How substitutions change a designed binder of the endoribonuclease YbeY

The surface that the binder covers is a mixed one: target strands that carry acidic, basic and greasy side chains side by side, flanked by a helix and by loops. The target is the endoribonuclease YbeY from a Phycisphaerales bacterium, a member of a family known for its part in ribosomal RNA maturation. Every structure here, and every effect on binding, comes from computation; none is a laboratory measurement.

Target sequence: MSATGLQFDLLDDTGRLGVACRAWITDRIQAVAAVLGMHGEIRVRVLDDQAMAAAHKEFLGVEGTTDVLTFDLQDREGATTEKPDILELGSYKDRSLFAIDSDILLCLDEALRHSTPGGYPVERELLLYVVHGVLHCLGWDDHEEAEAAAMHQLEDAVLKAVGVGPVFRLEA

Starting binder, 65 residues: MSDEEKMEEVEEELREYIDEHGIKANSEENYKEIRKVFREILKEFGVDTREYWFNFFEIVFGGLF

Backbone model:
């Protein structure tokens, strides 16, 4: 286990992420775990459009690529609704409150379609996808418009808390 | 036995489990069950679970990767 109690593994199936990019994502995810009070295991595989579309179809029966697929493997007993709250982000560090065990698939091509026009590095977008998948595992849902907006606000707050460029510049 | 030879046995055993139970990774519950079994088989053969975790997808998703 790392200092945060989070084990993070990443495999780049595309071969297009450099060593520095993968190291940055790994390092930032450890900071995310500290901010969220999260512990456990996350295993990420980075895919291209074709591989993601195939996974999307196999798992959900949906045609076409997507940005992230998340598989929540954590044993969750009982009906708890406790989840990370934006108003409490300053209070989670060192408390090890949220368990995660997840496999996450990311689409590099989808990330590039967002980051390239936005003028920011693709690894920032990939980090967002991991955070998005993590929040789903921890109880967030983006099916309802109001909860989706709150989830996006929390994602941005987490990324800001871990020093990923000004959130405000992502809208350029 | 090399890790590669062990992995051939691991894959065969996982495939047999899937076939015997008629199970598909098309729900979170099924994915979780197959994933747990894979971990147990890896341990059985003395193979590092962390190093070979990604082989799981090739077995389950029919060579997506």
């Amino acid at each position: 286990m790392s200092a945060t109690g989070l084990q993070f593994d990443l495999l780049d199936d595309t071969g297009r992420l450099g060593v520095a990019c993968r190291a940055w994502i790994t390092d930032r995810i450890q900071a995310v775990a500290a901010v969220l009070g999260m512990h456990g295991e996350i295993r990420v595989r980075v895919l291209d459009d074709q591989a993601m579309a195939a996974a999307h179809k196999e798992f959900l029966g949906v045609e076409g690529t997507t940005d992230v697929l998340t598989f929540d493997l954590q044993d969750r007993e009982g009906a708890t609704t406790e989840k990370p709250d934006i108003l409490e982000l300053g209070s989670y560090k060192d408390r090890s409150l949220f368990a995660i065990d997840s496999d996450i698939l990311l689409c590099l091509d989808e990330a590039l379609r967002h980051s390239t026009p936005g003028g920011y590095p693709v690894e920032r977008e990939l980090l967002l996808y991991v955070v998005h998948g993590v929040l789903h595992c921890l109880g967030w849902d983006d099916h309802e418009e109001a909860e989706a907006a709150a989830m996006h606000q929390l994602e941005d707050a987490v990324l800001k808390a871990v020093g990923v460029g000004p959130v405000f510049r992502l809208e350029a | 036995m090399s890790d590669e030879e062990k992995m051939e046995e691991v894959e065969e055993e996982l495939r047999e489990y899937i076939d015997e139970h008629g199970i598909k990774a098309n729900s979170e519950e099924n994915y979780k069950e197959i994933r747990k079994v894979f971990r147990e088989i890896l341990k059985e053969f003395g193979v590092d679970t962390r190093e070979y975790w990604f082989n799981f997808f090739e077995i389950v998703f029919g060579g997506l990767f």

In the starting model, binder helix 2 lies against target residues F71, L73, D101 and D103. Its Y31 packs on F71, L73 and D103 and hydrogen-bonds to D103, while R35 and R39 form salt bridges with acidic residues. Binder helix 3 meets the target strands around Q7, D9 and R43 to R45, and the C-terminal tail reaches the target helix at A54, E58 and F59. Each mutant below is compared with the best design so far, which at first is this starting design.

True or false: relative to the best design so far, Y31→F with R35→K, both on binder helix 2, would favor binding to the target?
Prediction: False; the pair would disfavor binding. Y31 loses its hydrogen bond to D103, though F31 still packs on F71 and L73 and adds F59. K35 keeps the salt bridge with D103 but no longer packs on L73. A likely reason is that phenylalanine has no hydroxyl with which to replace the lost hydrogen bond, but the two substitutions are not separated. The starting design stays the best.

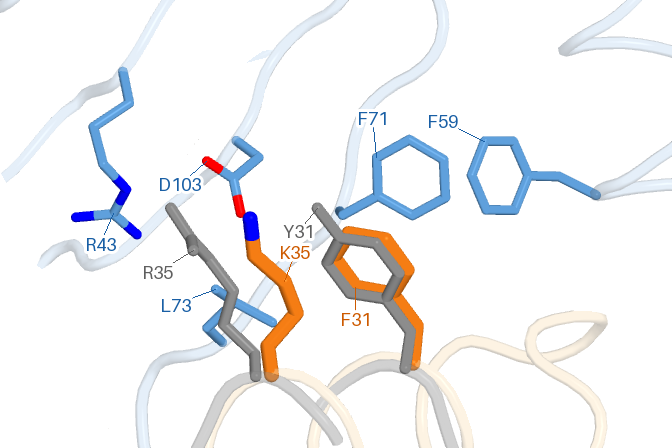
Y31→F and R35→K near target residues R43, F59, F71, L73 and D103, with the old side chains gray, the new ones orange and the target's residues blue. The close-ups each come from a single predicted structure, whose polar contacts are dashed; a bond that most other predictions lack is treated as absent in the text.

Would the mutant with R50→N on helix 3 and L64→P in the C-terminal tail be a stronger or a weaker candidate for binding the target?
Prediction: Neither; it seems about equivalent. R50 packs on Q7 and D9 and forms a salt bridge with D9, whereas N50 makes only slight contact there. L64 packs on A54, and P64 has no lasting contact. W53 also loses its hydrogen bond to D103. The contacts alone would suggest a loss, so they don't explain this result. Neither substitution is carried forward.

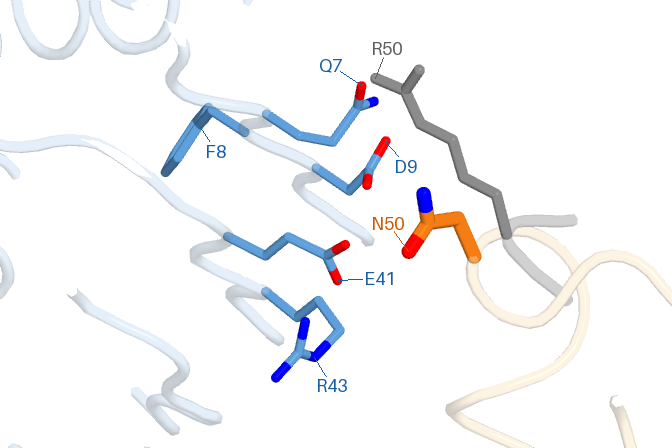
R50→N beside target residues Q7, F8, D9, E41 and R43.

For the mutant with R50→K and W53→E, both on helix 3, what is the direction of any change in binding to the target?
Prediction: No clear change in either direction. K50 gives up D9 and forms a salt bridge with E41 instead. E53 still packs on R43, as W53 does, but loses the hydrogen bond to D103 and brings a negative charge close to E41. K50's new salt bridge may offset that repulsion. Nearer the start of the binder, A25 and S27 both gain contacts with F59. The best design so far is unchanged.

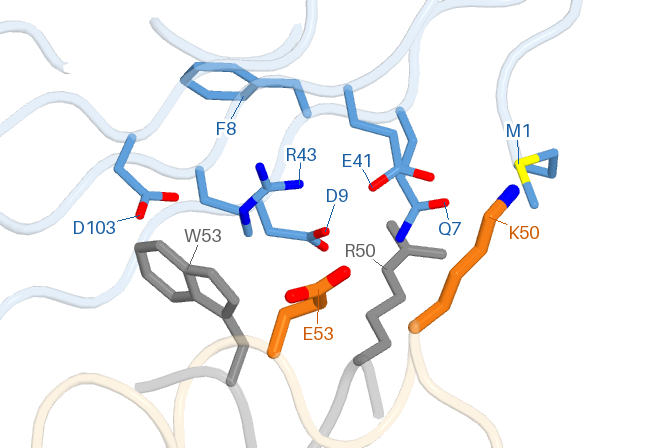
R50→K and W53→E near target residues M1, Q7, F8, D9, E41, R43 and D103.

True or false: Y31→I together with L64→A would favor binding, relative to the best design so far?
Prediction: False; the pair would disfavor it. I31 packs on F59 and F71 but loses L73, D103 and the hydrogen bond to D103. A64 keeps only a trace of L64's packing on A54, and K32 loses its hydrogen bond to the backbone of Q74. Isoleucine is purely nonpolar, which probably suits the place beside acidic D103 poorly. The pair is dropped.

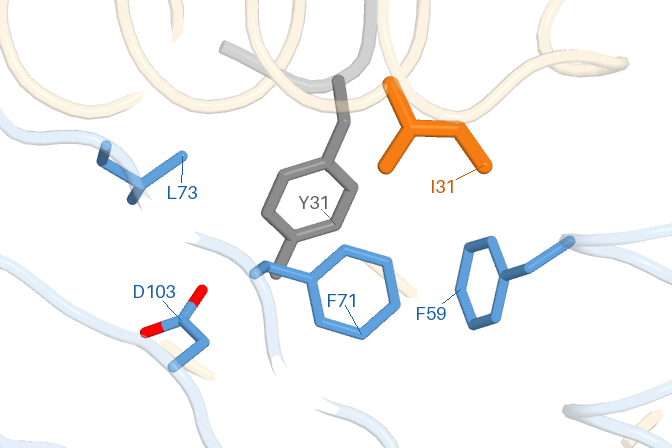
Y31→I near target residues F59, F71, L73 and D103.

Would the mutant with Y31→I and F65→Y, the latter at the binder's last residue, be a stronger or a weaker candidate?
Prediction: Weaker, it seems, and by a wide margin. The model doesn't settle on a reliable pose for this mutant, so its new contacts can't be read. What is known is the old state: Y31 holds D103 and its neighbors, and F65 packs on R45. Whether F65→Y does harm of its own remains open. The best design so far stands.

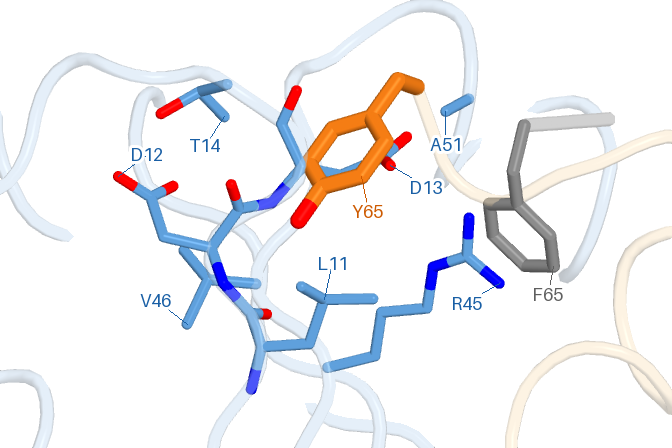
F65→Y, with the mutant laid onto the earlier design's pose, near target residues L11, D12, D13, T14, R45, V46 and A51.

For the mutant with Y31→V and R39→K, both on helix 2, which way does binding to the target move?
Prediction: Downward; binding deteriorates. V31 keeps only the packing on F71. R39 forms salt bridges with E41 and D101, but K39 makes no lasting contact even though it is also positively charged. R50 stops packing on D9 as well. Valine is probably too small to cover what tyrosine covers, though the loss at R39 may weigh just as much. Neither substitution is kept.

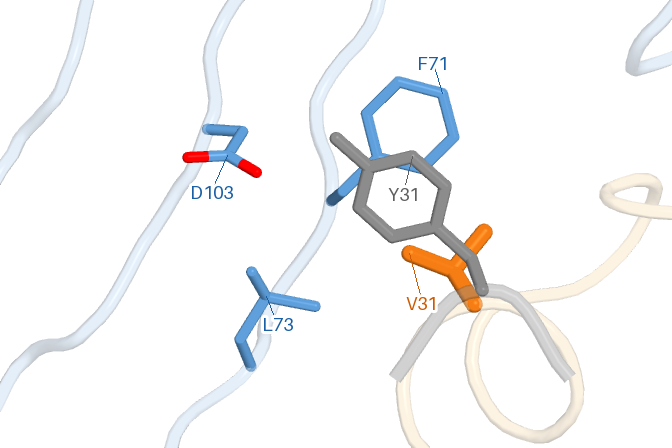
Y31→V near target residues F71, L73 and D103.

True or false: the single substitution E28→Q, on helix 2, would favor binding relative to the best design so far?
Prediction: True. E28's side chain hydrogen-bonds to the backbone of D72; Q28's bonds to the backbone of T70 instead, and it also packs on F71. Glutamine is neutral, so the likely gain is that a negative charge no longer sits near acidic D72. As this is the only substitution, the predicted improvement belongs to it. E28→Q is carried forward into the new best design.

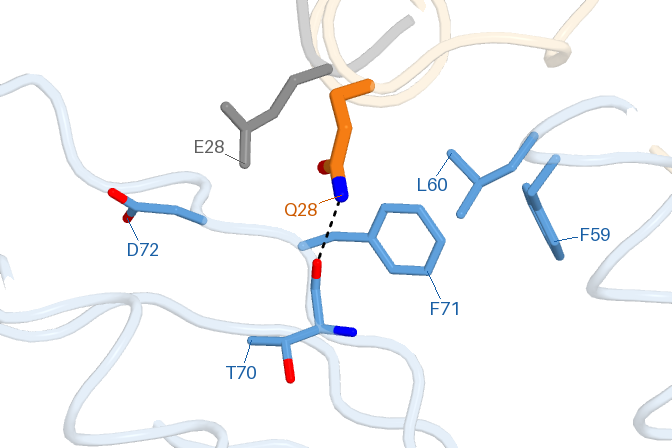
E28→Q near target residues F59, L60, T70, F71 and D72.

Would the mutant with A25→L, in the loop before helix 2, and R50→M be a stronger or a weaker candidate for binding?
Prediction: Weaker, it seems. L25 touches E58 and F59 as lightly as A25 does, so its added bulk wins nothing visible. M50 still packs on Q7 and D9, but uncharged methionine can't form R50's salt bridge with D9, which may account for part of the loss. F54 also stops packing on D9. The best design so far keeps A25 and R50.

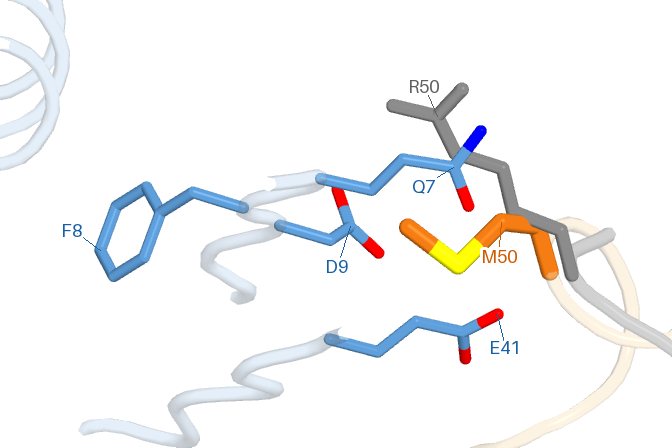
R50→M near target residues Q7, F8, D9 and E41.

For the mutant with A25→F and Q28→W, indicate the direction of any change in binding to the target.
Prediction: Downward; binding deteriorates. F25 grazes E58 only, where A25 touches both E58 and F59. W28 packs on L60 and F71 but gives up Q28's hydrogen bond to the backbone of T70, and R50 loses its packing on D9. Extra aromatic surface apparently doesn't repay the lost polar contact, though the two substitutions can't be told apart. Both are discarded.

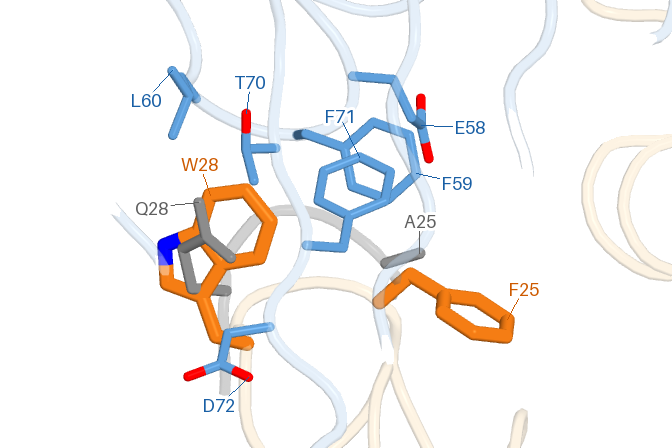
Q28→W and A25→F near target residues E58, F59, L60, T70, F71 and D72.

True or false: F54→G on helix 3, combined with L64→V in the tail, would favor binding relative to the best design so far?
Prediction: True. F54 packs on D9, L11, R43, V44 and R45, and G54 loses all of that, keeping only the hydrogen bond from its own backbone to R45. V64 touches A54 more lightly than L64 does. In return, W53 now packs on V44, and K36 gains a salt bridge with D75 and a hydrogen bond to the backbone of L73. Removing a large side chain may give W53 room, but the credit is shared. Both substitutions are carried forward.

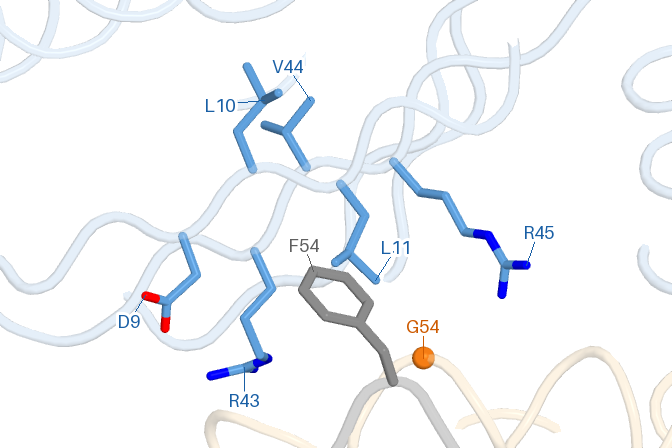
F54→G near target residues D9, L10, L11, R43, V44 and R45.

Would the mutant with A25→V and G62→P, in loops at opposite ends of the binder, be a stronger or a weaker candidate?
Prediction: Stronger, it seems. V25 packs on F59, just as A25 does in the current design. Position 62 touches nothing on the target before or after, and F65 loses its packing on A55. These contacts don't explain the improvement, and neither substitution can be credited alone. Both join the best design so far.

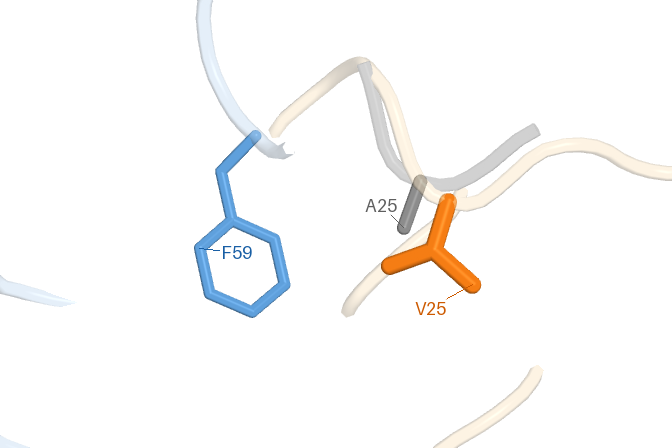
A25→V near target residue F59.

For the mutant with R35→Y on helix 2 and F57→L on helix 3, what is the direction of any change in binding?
Prediction: Sharply downward. Y35 still packs on L73 and gains a hydrogen bond to R43, but R35's salt bridge with D103 is gone. L57 only grazes R45, F59 and L105, where F57 packs firmly. S27 and K36 also lose hydrogen bonds. A neutral tyrosine can't answer the charge of D103, a probable part of the cause. The best design so far stays as it is.

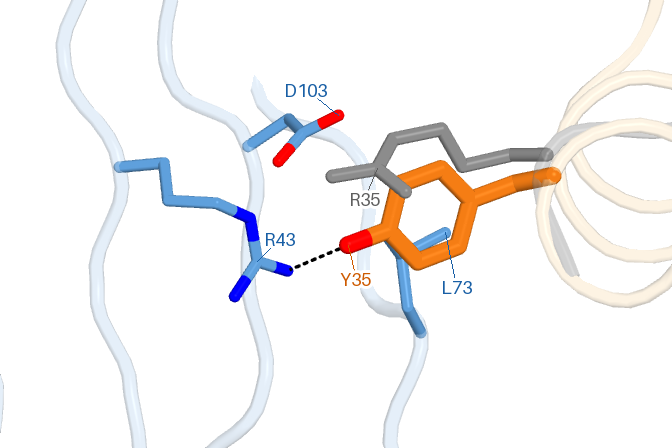
R35→Y near target residues R43, L73 and D103.

True or false: Y31→F with G54→W would favor binding relative to the best design so far?
Prediction: False; it would strongly disfavor binding. W54 packs on six target residues, L11, R43, V44, R45, D103 and L105, yet G54's backbone hydrogen bond to R45 is lost. F31 drops L73, D103 and the hydrogen bond to D103. W53 takes up a hydrogen bond to D103 but leaves L11 and V44, perhaps because the bulky W54 crowds it. More contact here doesn't mean a better prediction. Neither substitution is kept.

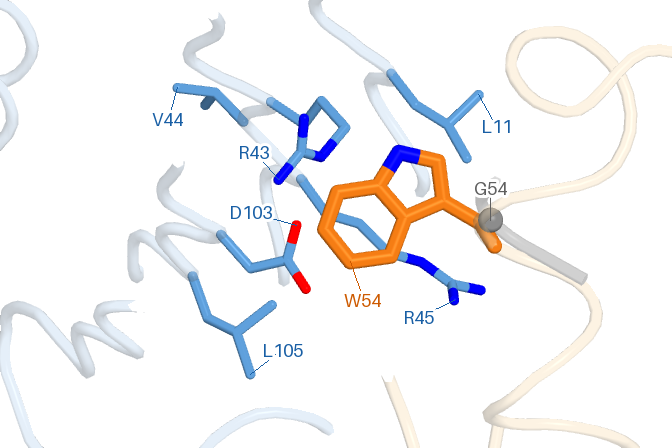
G54→W near target residues L11, R43, V44, R45, D103 and L105.

Would the mutant with the single substitution Y52→V, on helix 3, be a stronger or a weaker candidate?
Prediction: Weaker, it seems. Neither Y52 nor V52 touches the target, so any effect must be indirect. W53, next to it, stops packing on R45 and D103, and K36 loses its hydrogen bond to the backbone of L73, while R39 gains a salt bridge with E41. Why a change at 52 leads to these shifts isn't clear from the contacts. Y52 remains.

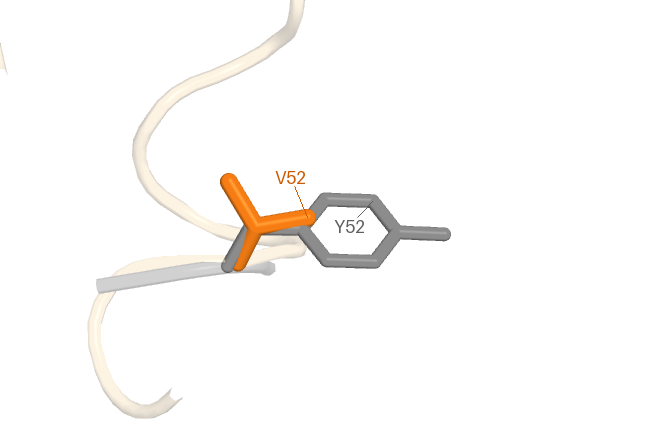
Y52→V, with no target residue close enough to be drawn.

For the mutant with Y31→V and R50→Q, which way does binding to the target move?
Prediction: Strongly downward. V31 packs on F59 and F71 but loses L73 and D103, including the hydrogen bond. Q50 swaps the salt bridge with D9 for a hydrogen bond to Q7. V25, S27 and K36 lose contacts too, despite new packing by F57 and V64. Small, nonpolar valine probably leaves D103 unsatisfied, though R50→Q may contribute. The pair is rejected.

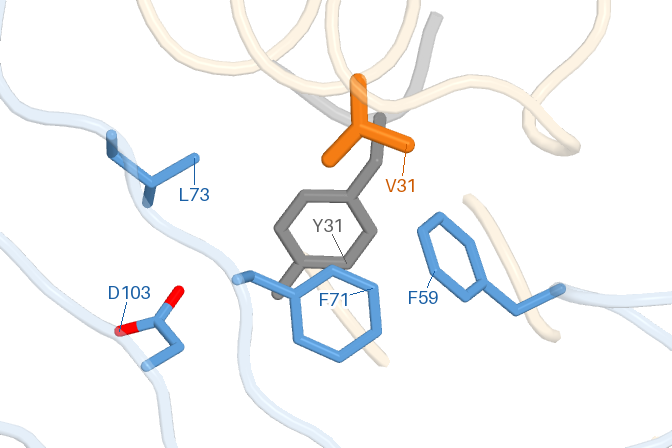
Y31→V near target residues F59, F71, L73 and D103.

True or false: Y31→H and W53→R together would favor binding relative to the best design so far?
Prediction: False; they would strongly disfavor it. H31 retains the hydrogen bond to D103 and the packing on F71, L73 and D103, losing only F59. W53 packs on L11, R43, V44, R45 and D103, but R53 merely grazes L10. A positive charge is probably a poor fit so near R43 and R45. K36 also loses both its polar contacts. Y31 and W53 both stay.

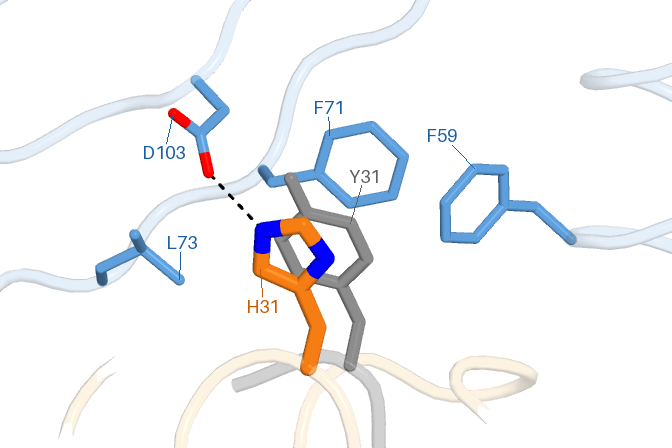
Y31→H near target residues F59, F71, L73 and D103.

Would the mutant with R35→Y, this time alone, be a stronger or a weaker candidate for binding the target?
Prediction: Weaker, it seems, and by a wide margin. Y35 packs on L73 and D103 and hydrogen-bonds to R43, but the salt bridge with D103 is missing. V25, S27 and K36 lose contacts as well. With no second substitution, the predicted harm comes from R35→Y itself, most likely from the lost positive charge opposite D103. R35 stays in the best design so far.

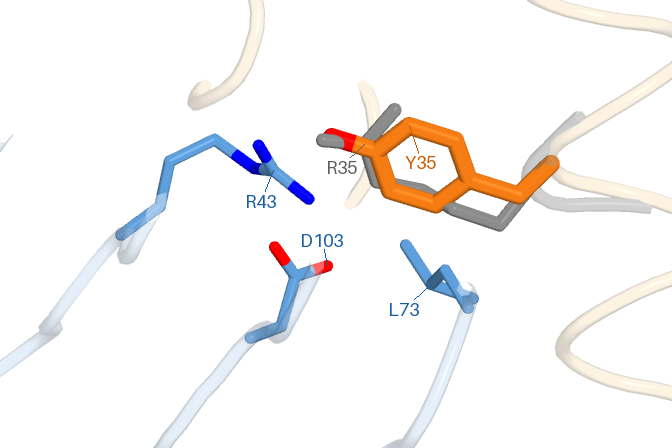
R35→Y, as a single substitution, near target residues R43, L73 and D103.

For the mutant with R50→H and F57→Q, both on helix 3, indicate the direction of any change in binding.
Prediction: No clear directional change. H50 packs on Q7 and E41 but has no salt bridge with D9. Q57 replaces F57's packing on R45, F59 and L105 with a hydrogen bond to R45. V25, S27 and Y31 all lose contacts with F59, while Q28 gains one. New polar contacts may offset the lost packing. With no gain predicted, the best design so far is retained.

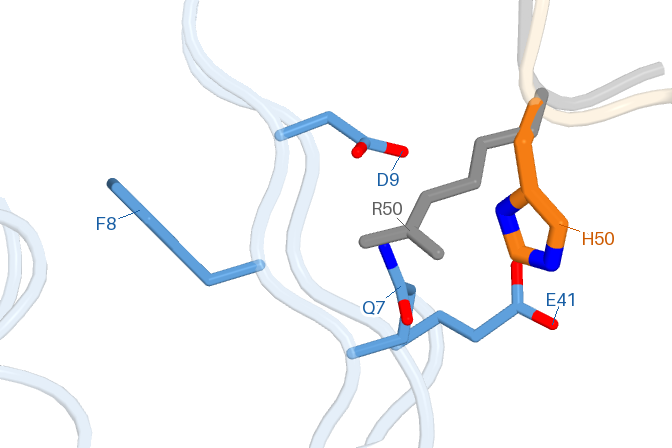
R50→H near target residues Q7, F8, D9 and E41.

The best design overall therefore carries A25→V, E28→Q, F54→G, G62→P and L64→V. It is predicted to bind far better than the starting design, and its modelled interface is a confident one.

Final design: MSDEEKMEEVEEELREYIDEHGIKVNSQENYKEIRKVFREILKEFGVDTREYWGNFFEIVFPGVF

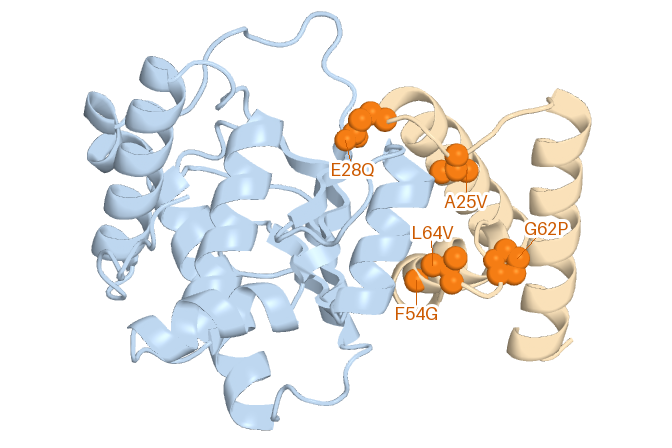
The whole final complex, with the target pale blue, the binder pale orange and the side chains that differ from the start shown as orange spheres.

What does this target want from a binder? The predictions favor an aromatic side chain with a polar group at Y31, able to pack on F71 and L73 while hydrogen-bonding to D103. Every mutant that replaces Y31 is predicted to be worse, although each also carries another substitution. Position 35 calls for a positive charge facing D103: R35→Y is predicted to be strongly harmful even alone, while lysine there is tested only alongside Y31→F. At position 28, a neutral, polar glutamine is favored over glutamate, and tryptophan looks unpromising.

On helix 3, the predictions favor a small residue at 54 beside a broad aromatic W53, and warn against refilling 54 with tryptophan or placing arginine at 53, though both warnings come from paired substitutions. Position 50 is more forgiving: asparagine, lysine and histidine appear in mutants predicted to be about equal, while methionine and glutamine appear in worse ones. F57 packs well but may not be essential, since glutamine there accompanies an unchanged prediction. Y52 merits keeping although it touches nothing on the target. In the loops, valine at 25 and 64 and proline at 62 belong to improved designs, but their separate shares are unknown. Above all, the predictions favor matching charge and polarity to the target's acidic and basic residues over simply adding bulk.